# Side-chain edits in a minibinder against a DUF6932 family protein

The target was a DUF6932 family protein from Methylobacteriaceae.

Target sequence: MLAIAQRFGTSIERKAILNGLLDYRHELRARGLGNGFQWIDGSFIENVELNRGRPPADIDIVTVVRRPGGMSADDFGNFIDNNLDIIDPSIIKRQYKVDGYFIDLDADAEIVALDAVYWSGLFSHQRVTSLWKGMLSVSLESDDEEARNHLAEGQNNAQAA

Starting binder sequence: KKYSPEYLRIYFLAYGLLKLLRDGYDPKEVEEERKKLFKNMTKEEQKEFVKIFEKLLEDYKNN

The predicted pose of the binder on its target:
Amino acid sequence: MLAIAQRFGTSIERKAILNGLLDYRHELRARGLGNGFQWIDGSFIENVELNRGRPPADIDIVTVVRRPGGMSADDFGNFIDNNLDIIDPSIIKRQYKVDGYFIDLDADAEIVALDAVYWSGLFSHQRVTSLWKGMLSVSLESDDEEARNHLAEGQNNAQAA
Amino acid sequence: KKYSPEYLRIYFLAYGLLKLLRDGYDPKEVEEERKKLFKNMTKEEQKEFVKIFEKLLEDYKNN
Repeated sequence: MLAIAQRFGTSIERKAILNGLLDYRHELRARGLGNGFQWIDGSFIENVELNRGRPPADIDIVTVVRRPGGMSADDFGNFIDNNLDIIDPSIIKRQYKVDGYFIDLDADAEIVALDAVYWSGLFSHQRVTSLWKGMLSVSLESDDEEARNHLAEGQNNAQAA
Repeated sequence: KKYSPEYLRIYFLAYGLLKLLRDGYDPKEVEEERKKLFKNMTKEEQKEFVKIFEKLLEDYKNN
């Protein structure tokens, strides 16, 4: 997360998006959705300020994660119903400004592979002329506190100047 | 209704497709990815995807 904050946290708008992502990641871990990783893609990882003359509006996130404590499918269905605020894309968008999706790593391996191909294919169409650069990948257990401190330092330095 | 993990998976796939179309991705390329996805879906899953997509599209028109 620190490297992503250093490379992409270059504006007030981008810092706000990254802080929203860090909040979302914190809630995911707090509710037992910390055994996995996320793919980061969309216009956020492009230089849209140069290419489009505006900042990115949001960040696209696929959370690839194991069920909390290895839950059965039935128990996971109940977990989903009780935790829609971190699972439902419309609620995640309103709360965290994240376009968030999931791959359940405890589903059948064929389903996991097919969904991974789908998300990879969808996001690859943002690449106009380059070889596939793919999505950024970051563990849910990462250097999030260092990333948050880096984002705050940038704001404090601007204020002090 | 209650979200099963299977329903929720289809919901995410449909939501993502619509979101990329709304973001101005090339509709022909997005449609090719939908076609690939459907080849590995059951008829029931395909019907559910379409129902979800149409509902999401209606909600988008109202925003």

All structures and effects on binding described here were computed, and none was measured by experiment.

1. Phe12→Leu/Leu13→Asp/Gly16→Ala/Lys19→Glu altered the binder's first helix. On the target, Phe12 had contacted Pro89, Tyr101 and Phe102, Leu13 had met Tyr118 and Trp119, Gly16 had grazed Tyr101, and Lys19 had formed salt bridges with Asp58, Asp60 and Asp99. Predicted affinity decreased sharply, and no reliable binding arrangement emerged. Placing carboxylates against aromatic and acidic surfaces was plausibly costly, although the edits were not separated.

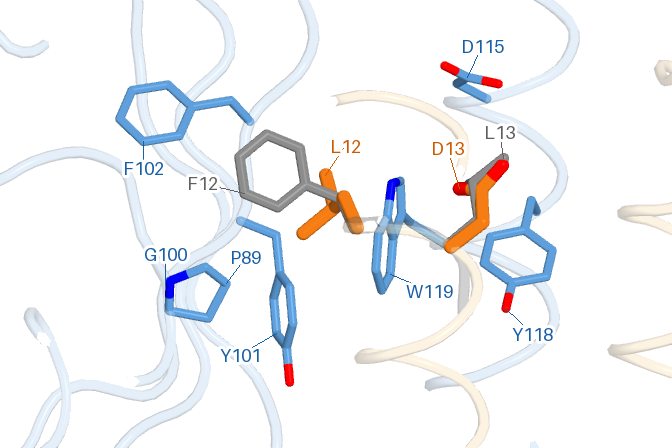
Phe12→Leu/Leu13→Asp overlaid on the earlier pose near target Tyr101, Phe102, Tyr118 and Trp119, with old side chains gray, new ones orange and target residues blue. The close-ups each come from a single predicted structure, whose polar contacts are dashed; the description keeps to bonds found in a majority of the models.

2. Lys2→Tyr/Pro5→Ala replaced binder residues that lay against target Asp81 and Phe76, respectively. The pair was predicted to destabilize the complex. Tyr2 hydrogen-bonded to target Asp74 and met Gly77, but Ala5 only brushed Phe76. Losing the proline's packing, or the positive charge beside Asp81, may have outweighed the new bond.

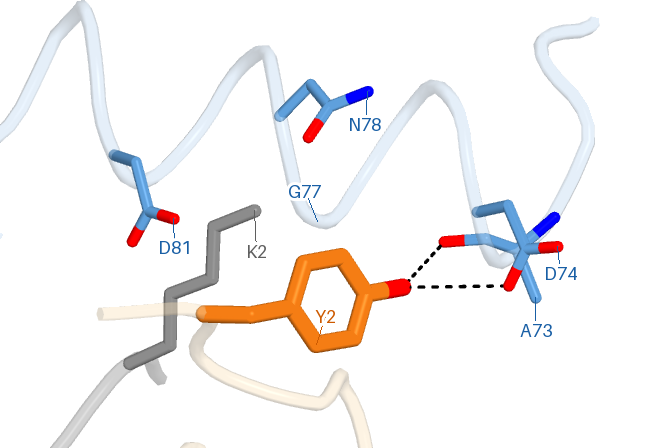
Lys2→Tyr with target Asp74, Gly77 and Asp81.

3. Tyr3→Ser/Lys19→Gly removed a ring resting on target Leu84 and the lysine paired with the target's aspartates. The result was a predicted loss. Ser3 touched target Ile80 and hydrogen-bonded to Asp81, whereas Gly19 made no lasting contact. The missing ring and salt bridges were both likely costs, and glycine also tends to weaken helices.

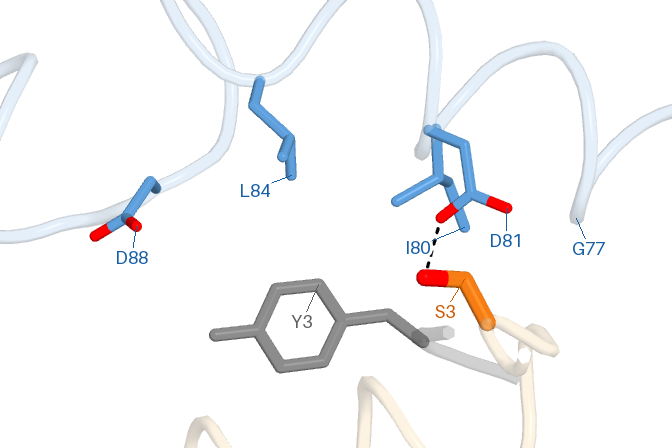
Tyr3→Ser with target Ile80, Asp81 and Leu84.

4. Lys1→Ser/Leu8→Ala shortened a terminal residue with no persistent target contact and a helical one lying against target Ile80 and Ile87. Predicted affinity increased, and this variant became the current lead. Ser1 lightly touched target Asp81 and Ala8 grazed Ile80, while binder Tyr15 reached target Ser90 and binder Tyr25 hydrogen-bonded to the backbone of target Gln126. A small reseating of the binder might explain the gain.

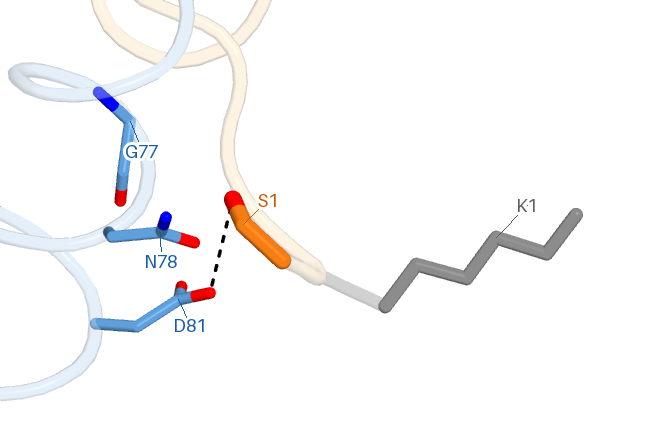
Lys1→Ser near target Gly77, Asn78 and Asp81, with the old binder overlaid on the new pose.

5. Ala8→Leu/Tyr15→Arg restored the leucine near target Ile80 and replaced a ring contacting target Pro89, Ser90 and Tyr101. This produced a predicted loss against the current lead. Leu8 packed against Ile80, and Arg15 kept Pro89 and Tyr101 but not Ser90. Binder Lys19 lost its salt bridge to target Asp99, and in this setting the arginine formed no polar bond that might have compensated.

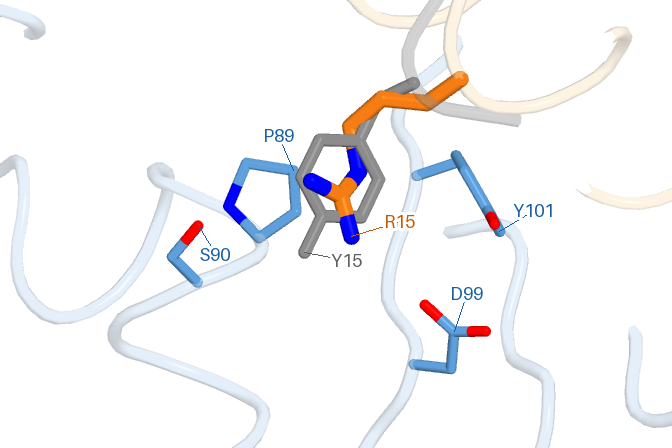
Tyr15→Arg with target Pro89, Ser90, Asp99 and Tyr101.

6. Ser1→Asp/Phe12→Tyr changed the binder terminus near target Asp81 and the ring lodged among target Ile87, Pro89, Tyr101 and Phe102. The complex was predicted to be strongly destabilized. Tyr12 exchanged Tyr101 for Trp119 without gaining a hydrogen bond, and Asp1 stayed near Asp81. An unpaired hydroxyl and neighboring negative charges were both possible causes.

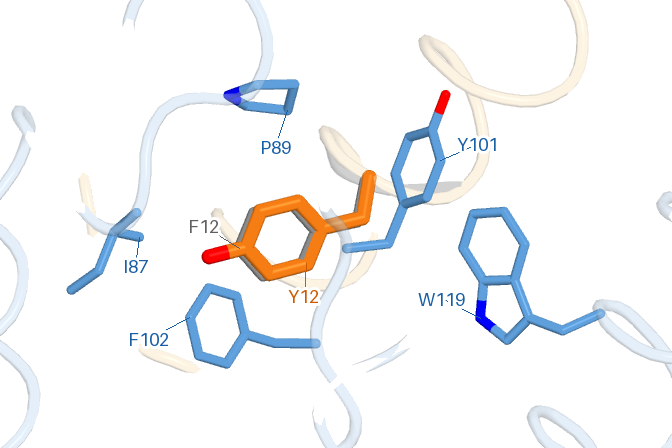
Phe12→Tyr with target Ile87, Pro89, Tyr101, Phe102 and Trp119.

7. Arg22→Lys/Leu37→Ile made conservative substitutions at a salt bridge to target Asp99 and a second-helix contact with target Tyr118. Predicted affinity decreased. Ile37 still met Tyr118, but Lys22 no longer engaged the target. The broken bridge was the likelier cause, since lysine has the same charge as arginine but less reach.

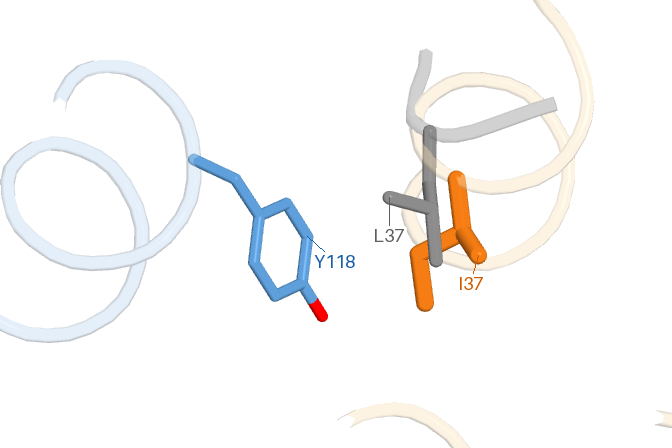
Leu37→Ile with target Tyr118.

8. Gly16→Ala/Leu20→Met enlarged a glycine that skimmed target Tyr101, Tyr118, Trp119 and Leu122, and replaced a leucine against target Leu122 and His125. A predicted loss followed. Ala16 pressed against Tyr101 and Trp119, and Met20 retained only Leu122. Hydrogen bonds from binder Leu13, Tyr25 and Glu33 disappeared, suggesting that even an added methyl group might hold the helix away from the target.

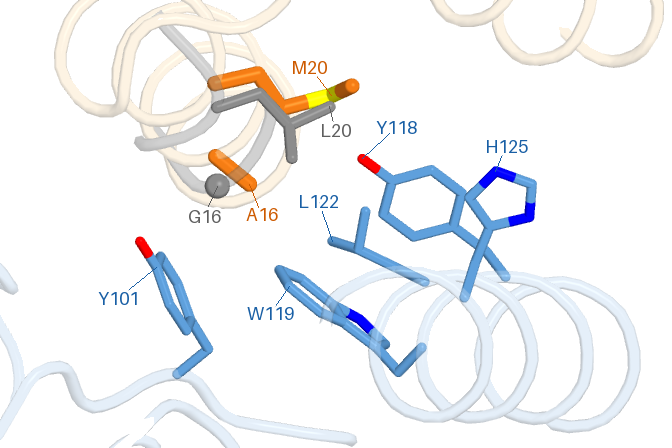
Gly16→Ala/Leu20→Met with target Tyr101, Trp119, Leu122 and His125.

9. Pro5→Leu/Phe12→Met/Leu13→Tyr/Tyr15→Trp reworked binder residues that faced target Ala73 and Phe76, the Tyr101 region, Tyr118 and Trp119, and Pro89, respectively. Together they were predicted to destabilize the complex. All the new side chains made contact, and Tyr13 hydrogen-bonded to target Asp115, but binder Tyr3 lost its hold on target Ile80, Asp81 and Leu84. The added bulk may have displaced this anchor.

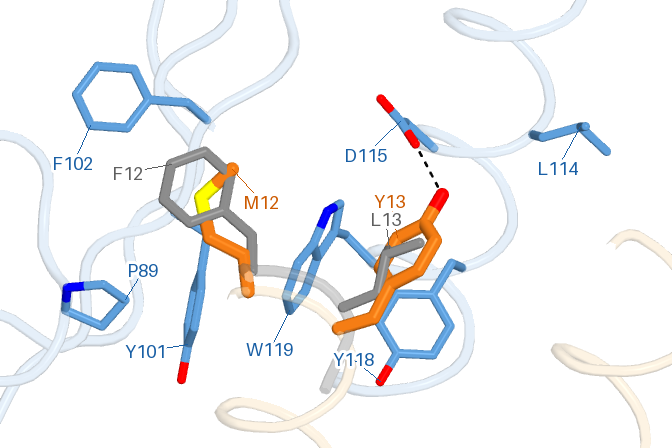
Phe12→Met/Leu13→Tyr with target Tyr101, Phe102, Asp115, Tyr118 and Trp119.

10. Ser1→Met/Phe12→Asn changed the residue beside target Asp81 and put an amide in place of the ring contacting target Ile87, Pro89, Tyr101 and Phe102. Predicted affinity decreased. Met1 merely brushed Asp81, while Asn12 kept Tyr101 and hydrogen-bonded to the Phe102 backbone. That bond apparently did not repay the combined cost of the edits.

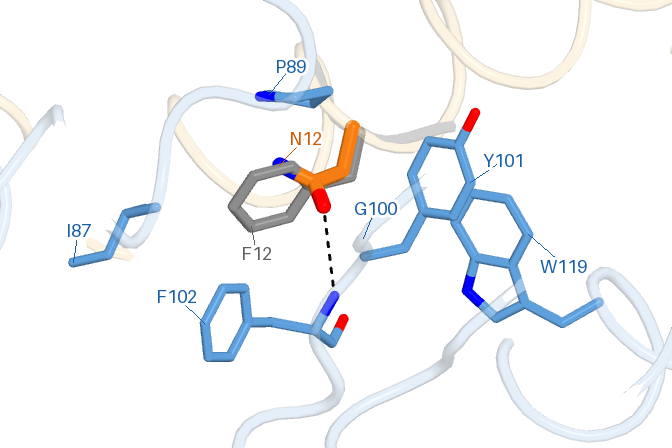
Phe12→Asn with target Ile87, Pro89, Tyr101 and Phe102.

11. Ser1→Gln/Leu13→Tyr replaced the serine near target Asp81 and the leucine against target Tyr118 and Trp119. The predicted loss was large. Gln1 had no stable partner, and Tyr13 again hydrogen-bonded to target Asp115. However, the backbone hydrogen bonds linking binder position 13 to Tyr118 and binder Tyr3 to Asp81 were lost. As in trial 9, the tyrosine may have been too bulky.

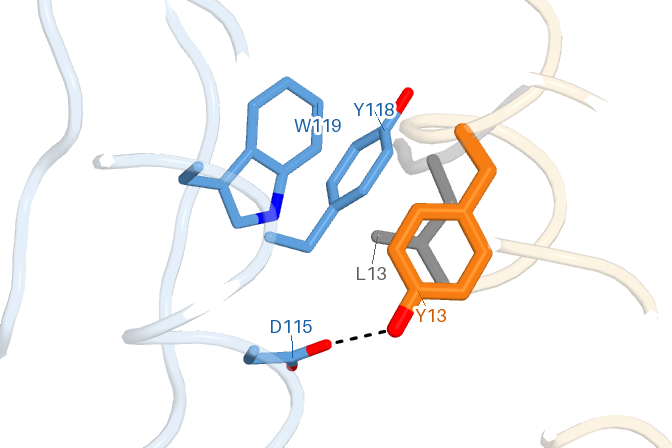
Leu13→Tyr with target Asp115, Tyr118 and Trp119.

12. Phe12→Asp/Asn40→His exchanged the ring among target Ile87, Pro89, Tyr101 and Phe102, along with a second-helix residue touching target Leu114. The pair was predicted to stabilize the complex and was carried into the current lead. Asp12 contacted Tyr101 and hydrogen-bonded to the Phe102 backbone, His40 stayed on Leu114, and binder Pro5 and Ala8 settled against target Ile80. A carboxylate may accept that backbone bond more strongly than the asparagine of trial 10, but the accompanying edits differed, so His40 could also have been responsible.

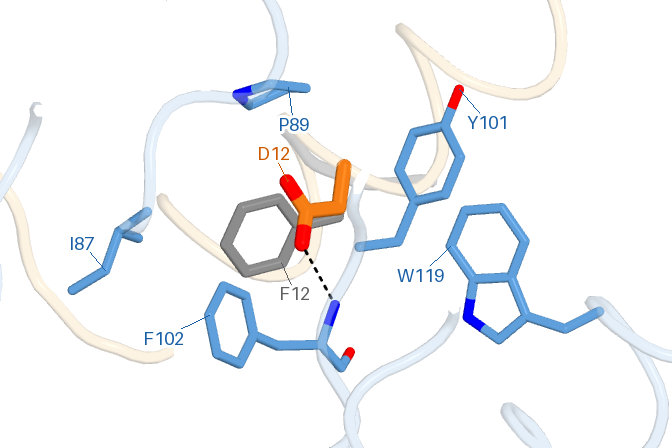
Phe12→Asp with target Ile87, Pro89, Tyr101 and Phe102.

13. Tyr15→Arg/Leu17→Gly replaced the ring on target Pro89, Ser90 and Tyr101 and a leucine that only skirted target Tyr118 and Leu122. Predicted affinity decreased steeply, and the binder could not be placed with confidence. Leu17's light contacts did not account for this, but a glycine directly after Gly16 may have made the helix too flexible.

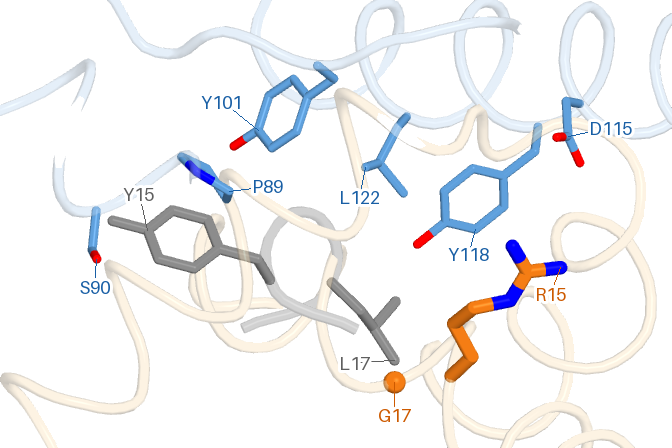
Tyr15→Arg/Leu17→Gly overlaid on the earlier pose near target Pro89, Tyr101, Tyr118 and Leu122.

14. Pro5→Leu/Tyr11→Gln/Asp12→Phe/Leu37→Asn altered the binder's contacts with the target helix around Phe76 and with target Pro89, the Phe102 backbone and Tyr118, respectively. A large predicted loss resulted. The binder shifted, Gln11 and Asn37 disengaged, and Leu5 made only glancing contacts. Phe12 met target Ile87 and Phe102, but binder Tyr3 and Arg9 lost packing. Weakening several supports at once probably unseated the binder.

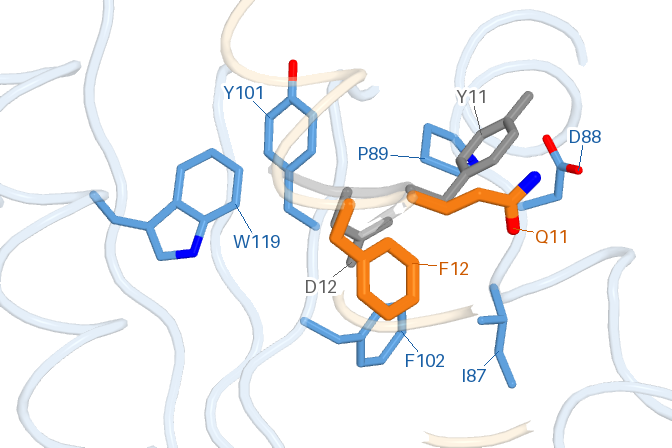
Tyr11→Gln/Asp12→Phe with target Ile87, Pro89, Tyr101 and Phe102.

15. Ser1→Met/Tyr11→Leu/Leu20→Met/Asp26→Thr replaced a serine now hydrogen-bonded to target Asp81, residues resting on target Pro89 and Leu122, and a loop residue without a target partner. Predicted affinity was essentially unchanged, and the edits were not kept. Leu11 and Met20 preserved their predecessors' contacts, while Met1 and Thr26 remained free. Binder Tyr3 gained a hydrogen bond to target Asp88, perhaps offsetting the lost serine bond and reduced packing elsewhere.

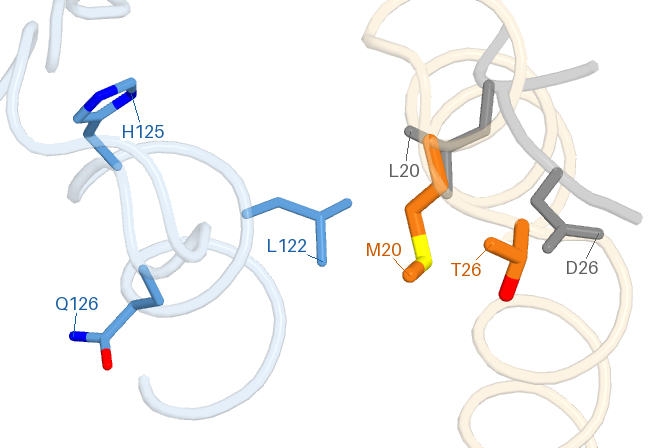
Leu20→Met/Asp26→Thr with target Leu122, His125 and Gln126.

16. Ala8→Leu/Tyr15→Arg repeated trial 5 on a binder now carrying Asp12 and His40, with Ala8 against target Ile80 and Tyr15 against target Pro89, Ser90 and Tyr101. The predicted effect was neutral, leaving the current lead in place. Leu8 reached target Ile87, and Arg15 hydrogen-bonded to the backbone of target Gly100 and took over the Asp99 salt bridge from binder Lys19. These bonds, possibly helped by nearby Asp12, may explain why the pair was now tolerated.

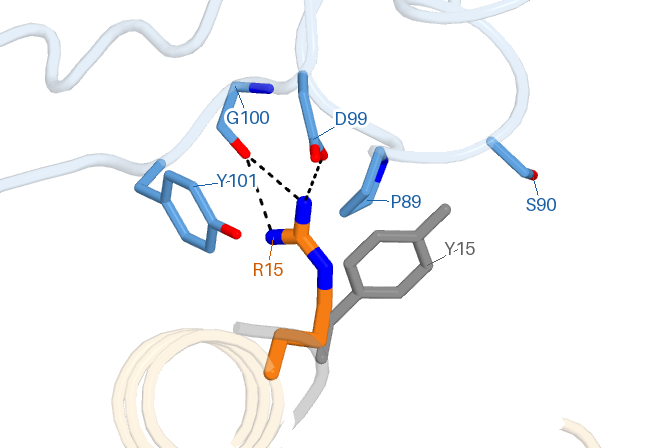
Tyr15→Arg with target Pro89, Asp99, Gly100 and Tyr101.

17. Arg9→Glu/Leu20→Glu introduced acids where arginine had packed against target Ile111 and formed a salt bridge with Asp115, and where leucine had covered target Leu122. This was predicted to destabilize the complex severely, leaving no dependable model of it. Glu9 would be expected to repel Asp115, and Glu20 to suit the nonpolar Leu122 poorly.

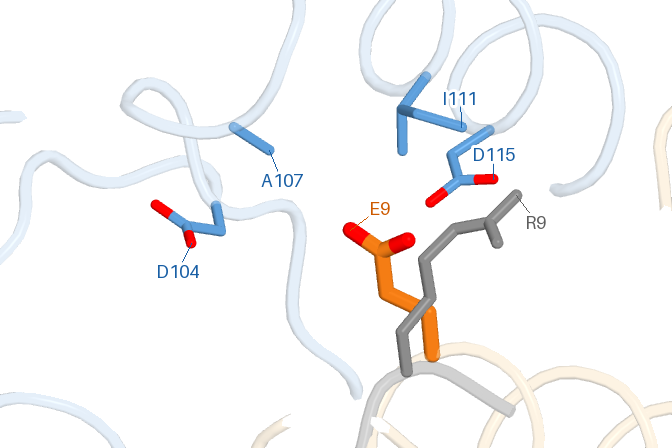
Arg9→Glu overlaid on the earlier pose near target Ile111 and Asp115.

18. Ala8→Leu/Tyr11→Leu/Tyr15→Arg/Leu18→Ile changed the residue against target Ile80, both tyrosines on target Pro89, and a leucine with no regular target contact. Predicted affinity increased, and all were retained. Leu8 met target Ile87, Leu11 kept Pro89, Arg15 hydrogen-bonded to the Gly100 backbone, and Ile18 stayed unengaged. Binder Lys19 again left target Asp99. The advantage over trial 16 lay with Leu11, Ile18 or both. As in trial 15, the smaller Leu11 coincided with binder Tyr3 bonding to target Asp88, and may have made room for it.

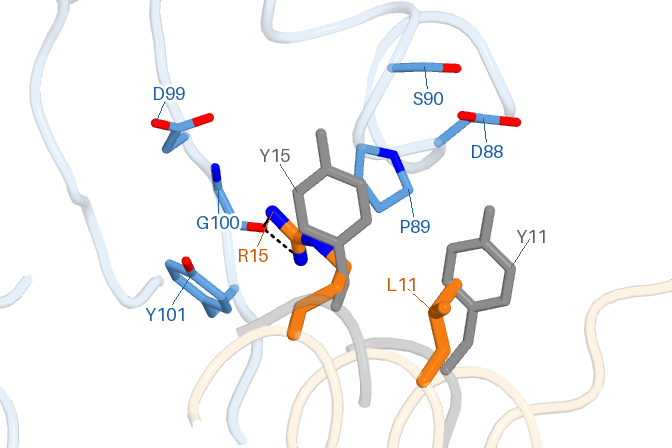
Tyr11→Leu/Tyr15→Arg with target Asp88, Pro89, Gly100 and Tyr101.

The design from trial 18 was the best overall, with a confidently modelled interface and a large predicted gain over the start. Its net edits were Lys1→Ser/Tyr11→Leu/Phe12→Asp/Tyr15→Arg/Leu18→Ile/Asn40→His, position 8 having returned to leucine.

Final binder sequence: SKYSPEYLRILDLARGLIKLLRDGYDPKEVEEERKKLFKHMTKEEQKEFVKIFEKLLEDYKNN

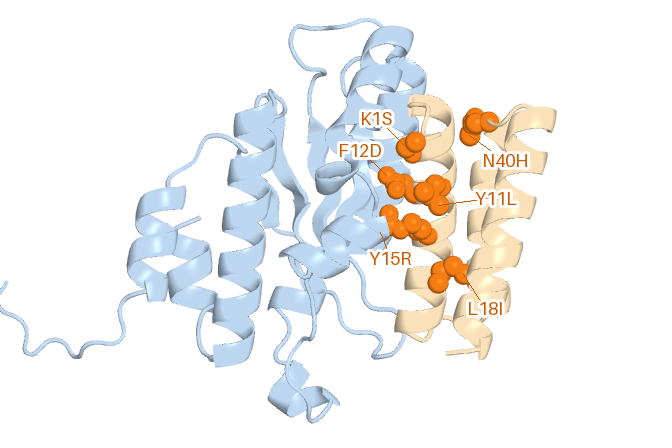
The final complex, with the target pale blue, the binder pale orange and side chains that differ from the start as orange spheres.

Because the edits came in groups, the preferences at individual positions remained inferences. The predictions favored an interface carried by the binder's first helix and the loop before it, with Tyr3 and Pro5 covering the target surface from Phe76 to Asp88, and leucines at 8 and 11 meeting target Ile87 and Pro89. They favored a short acid at binder position 12 and, alongside it, arginine at 15, bonding to the target backbone at Phe102 and Gly100. Positive charges suited binder positions 9 and 19, facing target Asp115 and the acidic patch around Asp41 and Asp60. Leucines at binder positions 13, 17, 20 and 37 suited target Tyr118 and Leu122, with glycine at 16 allowing a close approach and His40 resting on target Leu114. The predictions disfavored variants with acids at binder positions 9, 13, 19 or 20, tyrosine at 12 or 13, lysine at 22, glycine at 17 or 19, or any tested replacement of Tyr3, Pro5 or Gly16.